The target is a putative PAS/PAC sensor protein from Methylobacterium: METGGTATSHVPDELKAESHRGDPFAAAVRATRMPMIITDPAQHDNPIVFVNDAFLKLTGYTRMEVVGRNCRFLQGPDTEAAAVDRLRAAIRREEDIRVDLLNYRKDGSTFQNALYVGPVRDEAGRVVYFFASQLDVSEHYALTAEIERLKAALAEAEAKLAAR

The starting design is a helical minibinder of 88 residues: SDIMEKDNKLLAEVLKIVAGSTAKTPEDRKIYEKFVKKLDEYLKKLNLEEQSELLFFLWFEFMVKGVNIKELKKISDEVFEEIIKRNQ

Structure prediction before any mutation:
């Protein structure tokens, strides 16, 4: 893959379908709808050094509150530890990873973050930055949970019928 | 504007790094070097807001749509010309 797997696999369909013919301002506005960050592993604790407006809108934080901090500040008590461990291991190994994490907005509300993180490598193969993109998949999770609830209710009803 | 200038410099740096890492063949290296040279020329001619516009568009095309280095070079030239036309 020419740019790695990150950009195309996390892009909402409406962004992928858009051609760049026409007004470049429209294309720039569409690009700003995808939450993105860049972190710098050469600085202590791999802090965020770049965020776009879409990230700030998704999380409810300001730029001043985000730049200079490690992304873990978005995690909270209900964030699954196993997913955090997988993310931490991938970053340590300098490998890309796709993982869903429960994140917390500034106001304390939560969202399921379909997170991609991948290394940015120079020509010598050395990691100089990490790139990350975020996609709010909370609605997908809510629908899946409802389907599982309905399946369990159906199974229970079928069991009761059979026991007669 | 201090934040925008710093952001523009970082976006340009990272874009060049990622583009360079994808330019494996001698032909792609040649195109990459021309892309970097022209991008630097363009950024010198643009104000901070125009720089941000160009850089975000190139980020979208390259990082999101996954265009190759040849298309990235072509797109950068086309978008620069469009920005200049708009300001005439």
């Amino acid at each position: 893959m020419e740019t790695g797997g990150t950009a195309t696999s996390h892009v909402p369909d409406e962004l992928k379908a858009e051609s760049h013919r026409g007004d470049p301002f429209a294309a720039a506005v569409r690009a700003t709808r995808m939450p993105m960050i860049i972190t710098d592993p050469a600085q202590h604790d791999n802090p965020i050094v770049f965020v776009n407006d879409a990230f700030l809108k998704l999380t409810g934080y300001t730029r001043m509150e985000v730049v200079g901090r490690n992304c873990r500040f978005l995690q909270g008590p209900d964030t699954e530890a196993a997913a955090v461990d997988r993310l931490r291991a991938a970053i340590r190994r300098e490998e890309d990873i796709r993982v869903d994490l429960l994140n917390y907005r500034k106001d304390g509300s939560t969202f399921q973050n379909a997170l991609y993180v991948g290394p940015v490598r120079d020509e010598a193969g050395r990691v100089v930055y990490f790139f990350a993109s975020q996609l709010d998949v909370s609605e997908h999770y809510a629908l899946t949970a409802e389907i599982e609830r309905l399946k369990a209710a159906l199974a229970e009803a079928e069991a009761k019928l059979a026991a007669r | 504007s201090d934040i925008m200038e710093k952001d523009n410099k970082l976006l340009a740096e990272v874009l060049k790094i990622v583009a360079g890492s994808t330019a494996k063949t001698p032909e792609d290296r040649k195109i990459y070097e021309k892309f970097v040279k022209k991008l630097d020329e363009y950024l010198k001619k643009l104000n901070l807001e125009e720089q941000s516009e160009l850089l975000f568009f190139l980020w979208f095309e390259f990082m999101v749509k996954g265009v190759n280095i040849k298309e990235l070079k072509k797109i950068s030239d086309e978008v620069f010309e469009e920005i200049i036309k708009r300001n005439q």

The site is largely a hydrophobic surface formed by the target's strands. Binder helix 1 lies across target Phe50, Val120 and Tyr129, while helix 3 covers target Ile38 and Phe131 and extends toward Pro24 and Ala31. Salt bridges join binder Asp7 to target Arg63 and binder Arg29 to target Glu123. All structures and binding outcomes here are computed predictions, not experimental measurements. Each mutant is built on, and compared with, the best design so far, called the incumbent.

The first mutant combines F60I and R86L. Binder Phe60, in helix 3, rests against target Leu15 and Ala31, and Arg86, in helix 4, against target Phe25. Predicted binding goes down, and the starting design is retained. The mutant cannot be placed reliably on the target, so its contacts offer no explanation.

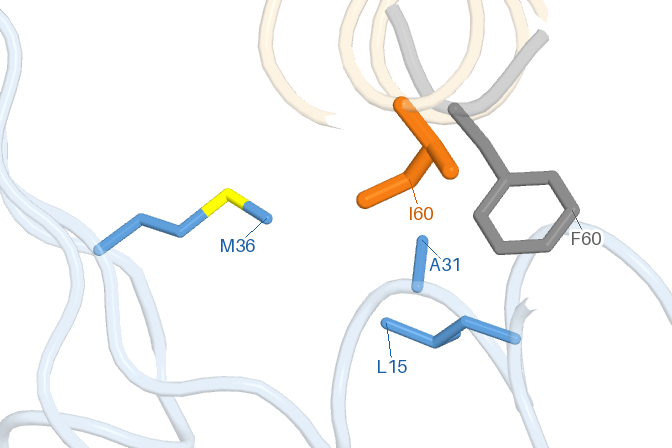
F60I beside target Leu15, Ala31 and Met36, with the old side chain gray, the new one orange and target residues blue. Dashes in these pictures mark polar contacts in a single prediction; a bond that most other predictions lack is treated as absent in the text.

E53A shortens a helix 3 glutamate lying against target Phe25, while N68P alters a loop residue with no lasting target contact. According to the prediction, this mutant binds about as well as the incumbent, which stays. Binder Ala53 only grazes target Phe25 and Ala28, and Pro68 remains unengaged, suggesting that the glutamate's packing contributes little.

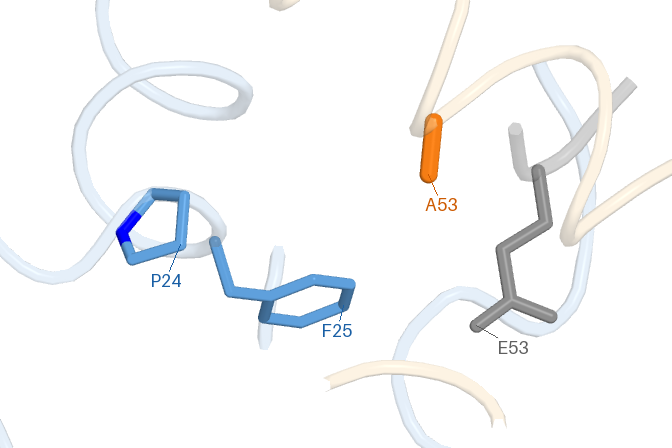
E53A with target Pro24 and Phe25.

V18A and F57T replace a helix 1 valine touching target Val120 and a helix 3 phenylalanine touching target Pro24 and Ala27. With both in place, the binder is predicted to outbind the incumbent, and both are carried forward. Binder Ala18 brushes target Val120 and Arg121, while Thr57 settles against target Ala28. Smaller side chains may let the helices seat more comfortably, although neither mutation can be credited separately.

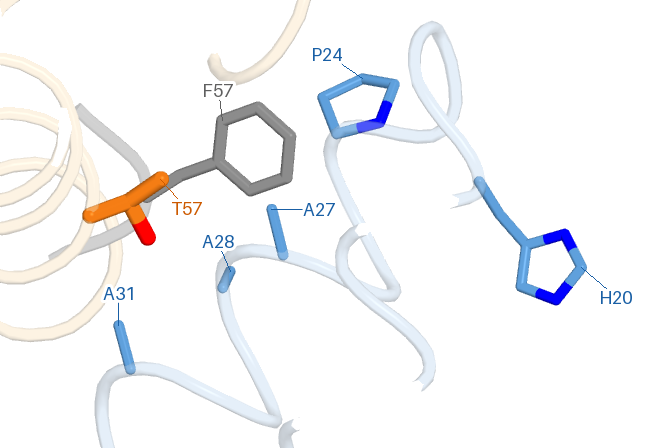
F57T among target His20, Pro24, Ala27, Ala28 and Ala31.

F60H and M63N make helix 3 more polar where Phe60 now meets target Ala31 and Met34, and Met63 meets target Phe131. Computed binding falls, and the pair is dropped. The binder shifts, and its His60 finds no stable partner, although Asn63 still reaches target Phe131. Polar groups probably cover these nonpolar surfaces less well.

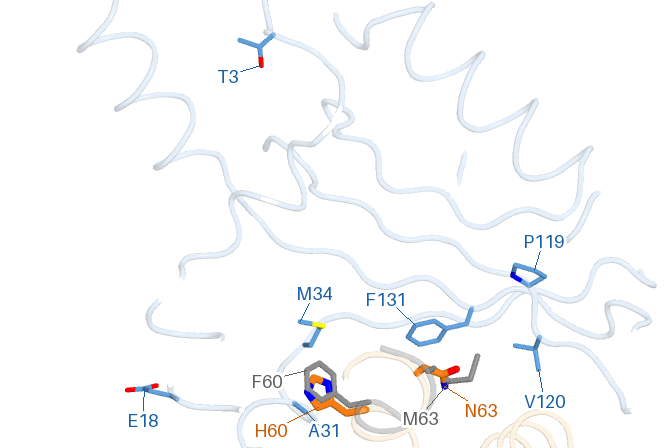
F60H and M63N near target Ala31, Met34 and Phe131.

The next mutant carries S21D and V79M. Binder Ser21, in helix 1, hydrogen bonds to the backbone of target Arg121 and touches Asp122 and Glu123; Val79, in helix 4, contacts target Pro24. The prediction has this mutant binding worse than the incumbent. Binder Asp21 touches target Arg121 without the hydrogen bond, and Met79 scarcely reaches target Pro24. Exchanging a hydroxyl for a carboxylate beside an acidic loop is a plausible cost.

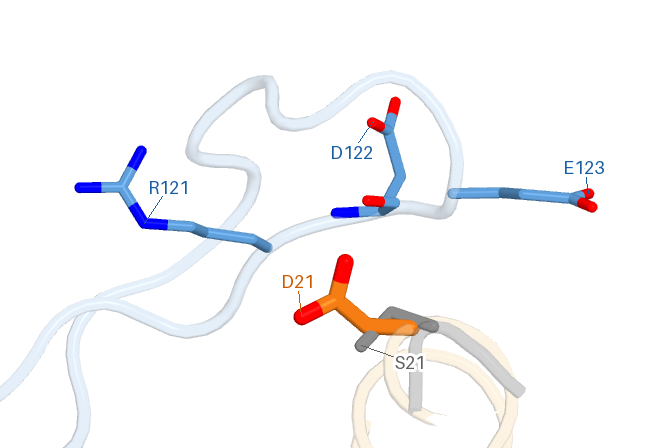
S21D beside target Arg121, Asp122 and Glu123.

I17V trims a helix 1 residue lying against target Asp122 and Val128, and M63S shortens the methionine on target Phe131. So altered, the binder is expected to underperform the incumbent. Its Val17 keeps only target Asp122, Ser63 still touches target Phe131, and Arg86 leaves target Phe25. Reduced nonpolar coverage at either mutated position could be responsible.

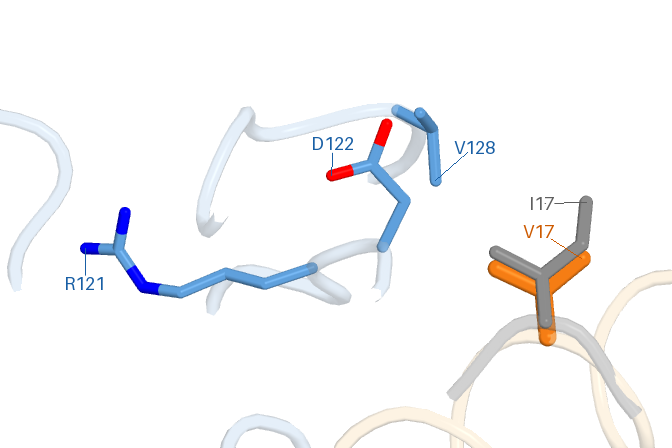
I17V with target Arg121, Asp122 and Val128.

D7P replaces the helix 1 aspartate that rests on target Phe50 and pairs with target Arg63. Modelled binding declines. Binder Pro7 still meets target Phe50, but the salt bridge disappears, the binder moves, and its Ile3 and Arg86 lose target Arg63 and Phe25, respectively. Both the missing charge and proline's inability to donate a helical backbone hydrogen bond may contribute.

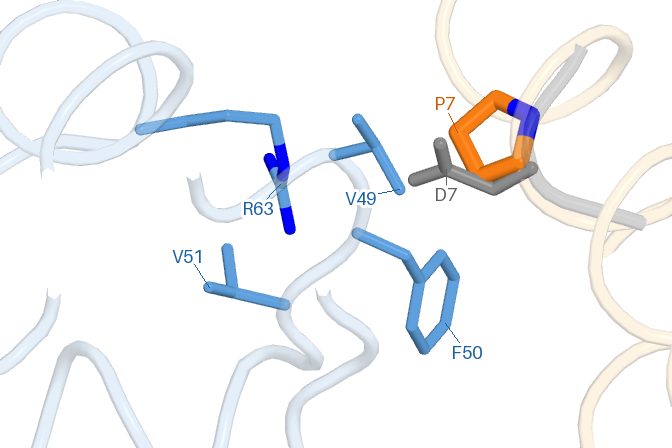
D7P near target Val49, Phe50, Val51 and Arg63.

S21N and M63R change the serine bonded to target Arg121 and the methionine against target Phe131. According to the prediction, the mutant binds less well than the incumbent. Binder Arg63 keeps target Phe131 and hydrogen bonds to Tyr116, but Asn21 merely touches target Arg121, and Arg86 parts from target Phe25. Since neither aspartate nor asparagine preserves the bond to the backbone, serine's short reach may matter.

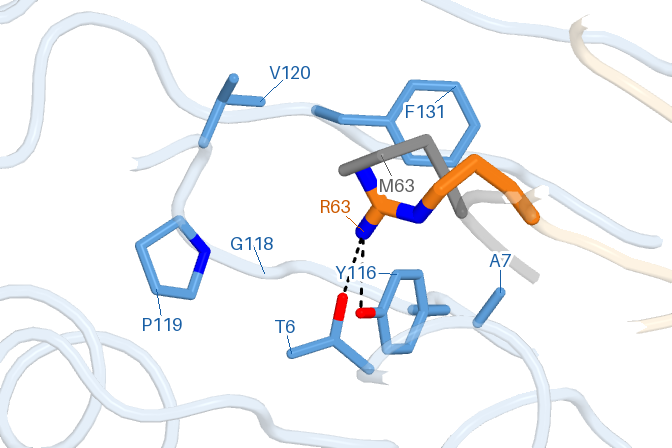
M63R among target Tyr116, Pro119, Val120 and Phe131.

M63R is next paired with A18G, again replacing the methionine on target Phe131 and also removing a helix 1 methyl group that skims target Val120 and Arg121. With these mutations, the binder is predicted to trail the incumbent. Its Arg63 retains target Phe131 and hydrogen bonds to Tyr116 and the Pro119 backbone, yet the binder shifts, separating its Phe60 from target Ala31 and its Arg86 from target Phe25. The new bonds may not repay the disturbed packing, and glycine may loosen the helix.

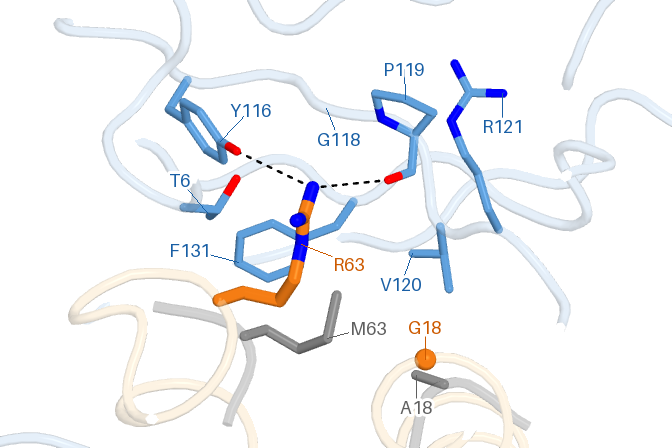
M63R and A18G with target Tyr116, Pro119, Val120, Arg121 and Phe131.

V14F enlarges the helix 1 valine nestled against target Val120 and Tyr129. Predicted binding drops sharply. No dependable bound arrangement emerges, so the new contacts are unknown, but the ring is probably too large for the space that valine fills.

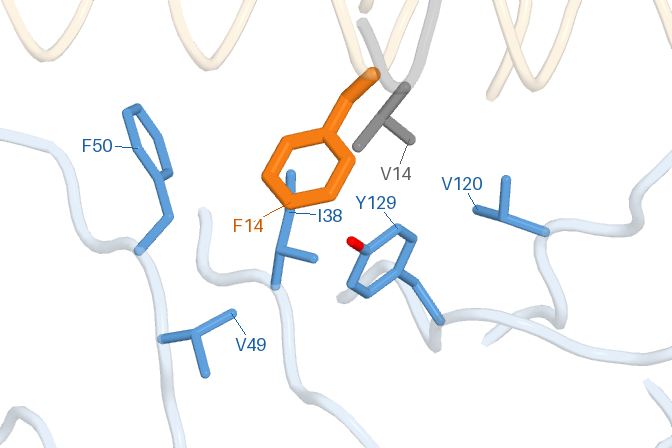
V14F among target Ile38, Val49, Phe50, Val120 and Tyr129.

F56Q substitutes an amide for the helix 3 ring that contacts target Ala31, Thr32 and Met36. By the prediction, this mutant binds far better than the incumbent, and it takes its place. Binder Gln56 lies against target Arg33 and hydrogen bonds to Asn52. The binder repositions, its Phe60 leaving target Ala31 and its Arg86 leaving target Phe25. The gain belongs to this mutation alone, and suggests that this polar edge suits a hydrogen-bonding partner better than an aromatic ring.

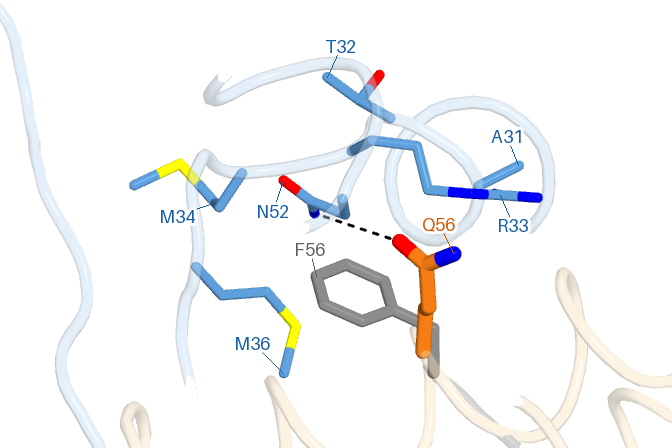
F56Q near target Ala31, Thr32, Arg33, Met36 and Asn52.

I17L changes the branching of a helix 1 residue now touching target Asp122, while S76E alters a helix 4 serine with no persistent contact. With both present, the binder is expected to bind more weakly than the incumbent. Its Glu76 stays free, Leu17 reaches target Val120, Asp122 and Tyr129, and Glu13 gains target Tyr129. However, the binder moves and its Ser21 loses the bond to target Arg121, so the extra packing may come at the expense of alignment.

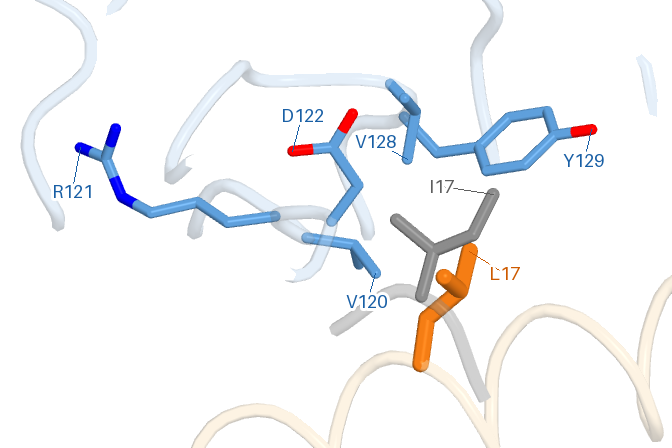
I17L with target Val120, Asp122, Val128 and Tyr129.

R29E reverses the helix 2 charge paired with target Glu123, and V64M lengthens a helix 3 residue that grazes target Arg98, Tyr116, Phe131 and Ser133. Computed binding stays about level, and neither mutation is kept. Binder Glu29 disengages, whereas Met64 sits against target Tyr116, Phe131 and Ser133, and a shift of the binder exchanges other contacts. Added packing may offset the lost salt bridge, or both may matter little.

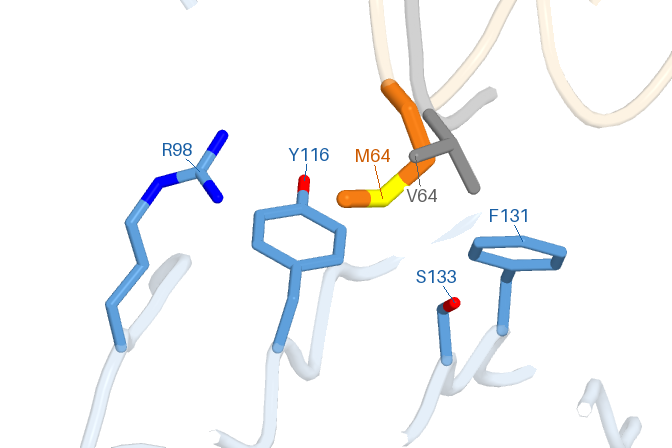
V64M beside target Arg98, Tyr116, Phe131 and Ser133.

D7A removes the helix 1 carboxylate beside target Phe50 and Arg63, and F60P replaces the helix 3 ring on target Met34. According to the prediction, this mutant binds far worse than the incumbent. Binder Ala7 and Pro60 still touch target Phe50 and Met34, respectively, but the salt bridge is gone, and the displaced binder loses its Ser21 hydrogen bond. A distorted helix 3 plausibly compounds the loss of charge pairing.

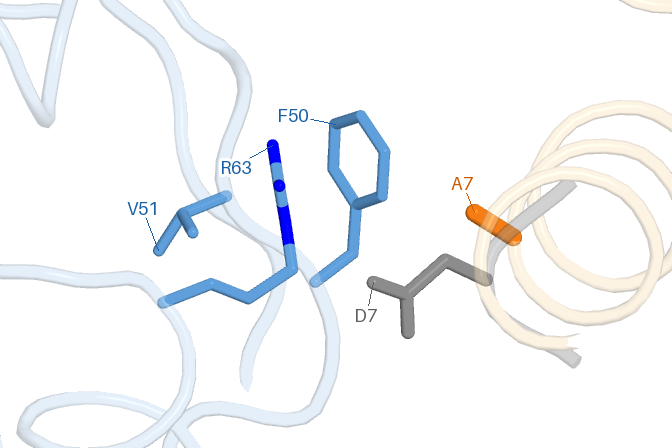
D7A with target Phe50, Val51 and Arg63.

F60H and E61G alter neighbors in helix 3, the first resting on target Met34 and the second just reaching target Arg30. With this pair, the binder is predicted to fall short of the incumbent. Its His60 meets target Ala31, and Gly61 skims target Pro24 and Ala28. The shifted binder gains helix 4 contacts and a salt bridge from its Glu53 to target Arg33, but loses its Ser21 hydrogen bond. A more polar ring or a more flexible helix could explain the decline.

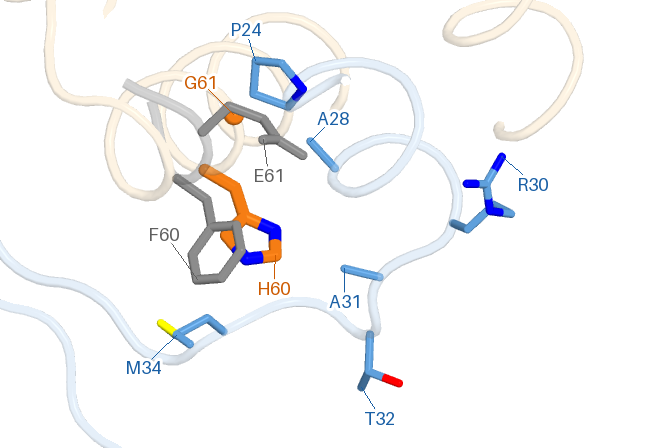
F60H and E61G near target Pro24, Ala28, Arg30, Ala31 and Met34.

E53D shortens the helix 3 glutamate, which now lies against target Arg33. Modelled binding is essentially unchanged, and the incumbent stands. Binder Asp53 forms a salt bridge and a backbone hydrogen bond with target Arg33, while binder Glu82 pairs with target Arg30. Such polar contacts may only just repay the cost of displacing water, consistent with the earlier tolerance of alanine here.

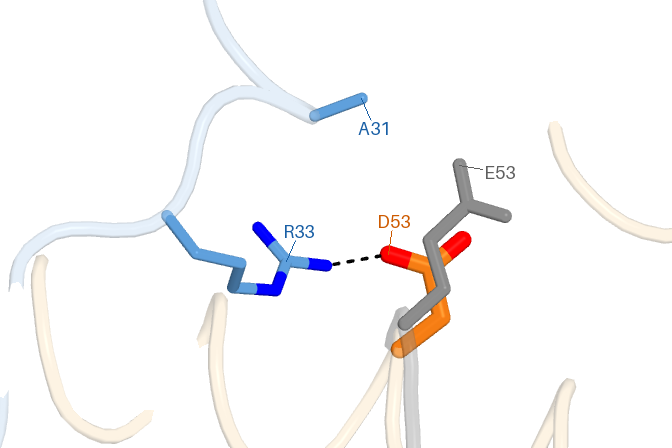
E53D beside target Ala31 and Arg33.

S52E and W59M both fall in helix 3, where Ser52 has no regular partner and Trp59 covers target Met36, Ile38 and Phe131. The prediction has this mutant binding better than the incumbent, which it replaces. Binder Glu52 forms a salt bridge with target Arg33, despite the like charge of nearby target Asp53, and Met59 retains only target Phe131. Binder Gln56 trades its packing against target Arg33 for Met36 and Asn52, and the Val64 backbone hydrogen bonds to target Arg98. The charge pair, a closer fit around the flexible methionine, or both may account for the gain.

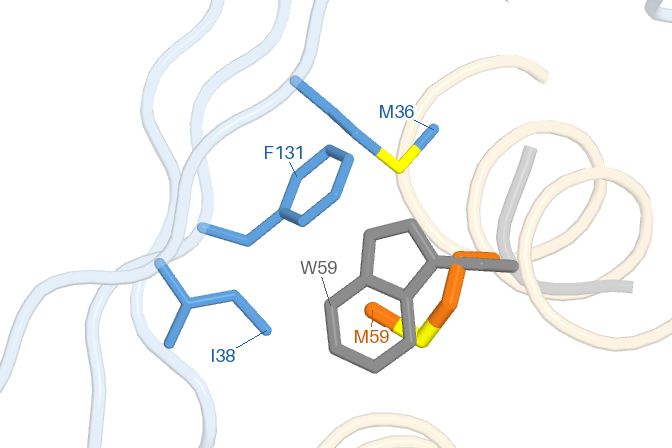
W59M with target Met36, Ile38 and Phe131.

G20N in helix 1 and E61L in helix 3 change residues in glancing contact with target Glu123 and Arg30, respectively. With both in place, the binder is predicted to roughly match the incumbent, which is retained. Its Asn20 hydrogen bonds to target Glu123, and Leu61 lies against target Phe25 and Ala26. As the binder shifts, it gains contacts with target Val29 and Arg30, but its Ile17, Ser21 and Arg29 lose their interactions with target Asp122, Arg121 and Glu123. Gains and losses seem to cancel.

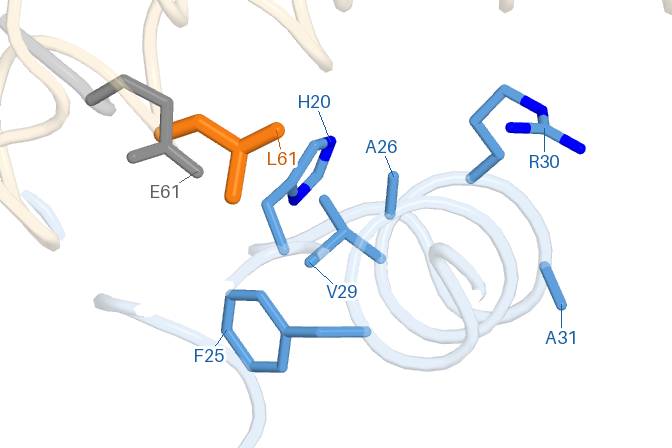
E61L among target Phe25, Ala26, Val29 and Arg30.

The best design overall carries V18A, S52E, F56Q, F57T and W59M, has a confidently modelled interface, and is predicted to bind far better than the start: SDIMEKDNKLLAEVLKIAAGSTAKTPEDRKIYEKFVKKLDEYLKKLNLEEQEELLQTLMFEFMVKGVNIKELKKISDEVFEEIIKRNQ

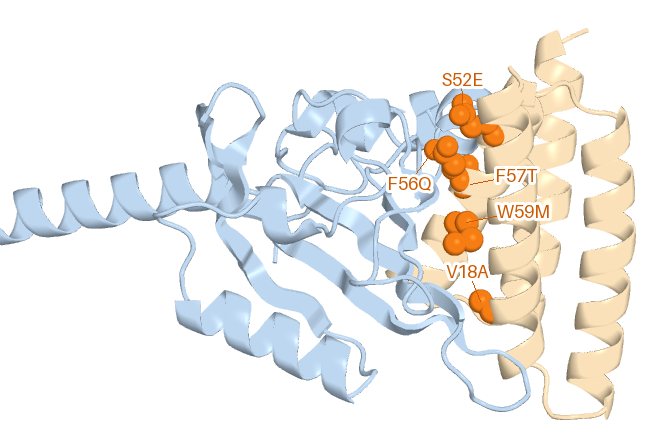
The whole final complex, with the target pale blue, the binder pale orange and side chains that differ from the start as orange spheres.

Against this target, the predictions favor a closely fitted helix 1. Binder Leu10, Leu11, Val14 and Ile17 supply aliphatic cover for target Phe50, Val120, Val128 and Tyr129. They are flanked by an acid at position 7, paired with target Arg63, and a small hydroxyl at position 21, bonded to the backbone of target Arg121. On helix 3, the clearest preference is for glutamine at position 56, facing target Asn52. Paired mutations give less direct support to small residues at 18 and 57, glutamate at 52 opposite target Arg33, phenylalanine at 60 against target Met34, and methionines at 59 and 63 against target Phe131. The preferences at 17 and 21 likewise rest on pairs.

The predictions argue against aromatic bulk at binder position 14 and, more tentatively, against proline or new glycines in the contacting helices and polar replacements at 60 and 63. Position 53 is tolerant, and additional hydrogen bonds or salt bridges do not by themselves raise predicted binding, particularly when existing contacts are given up to make them.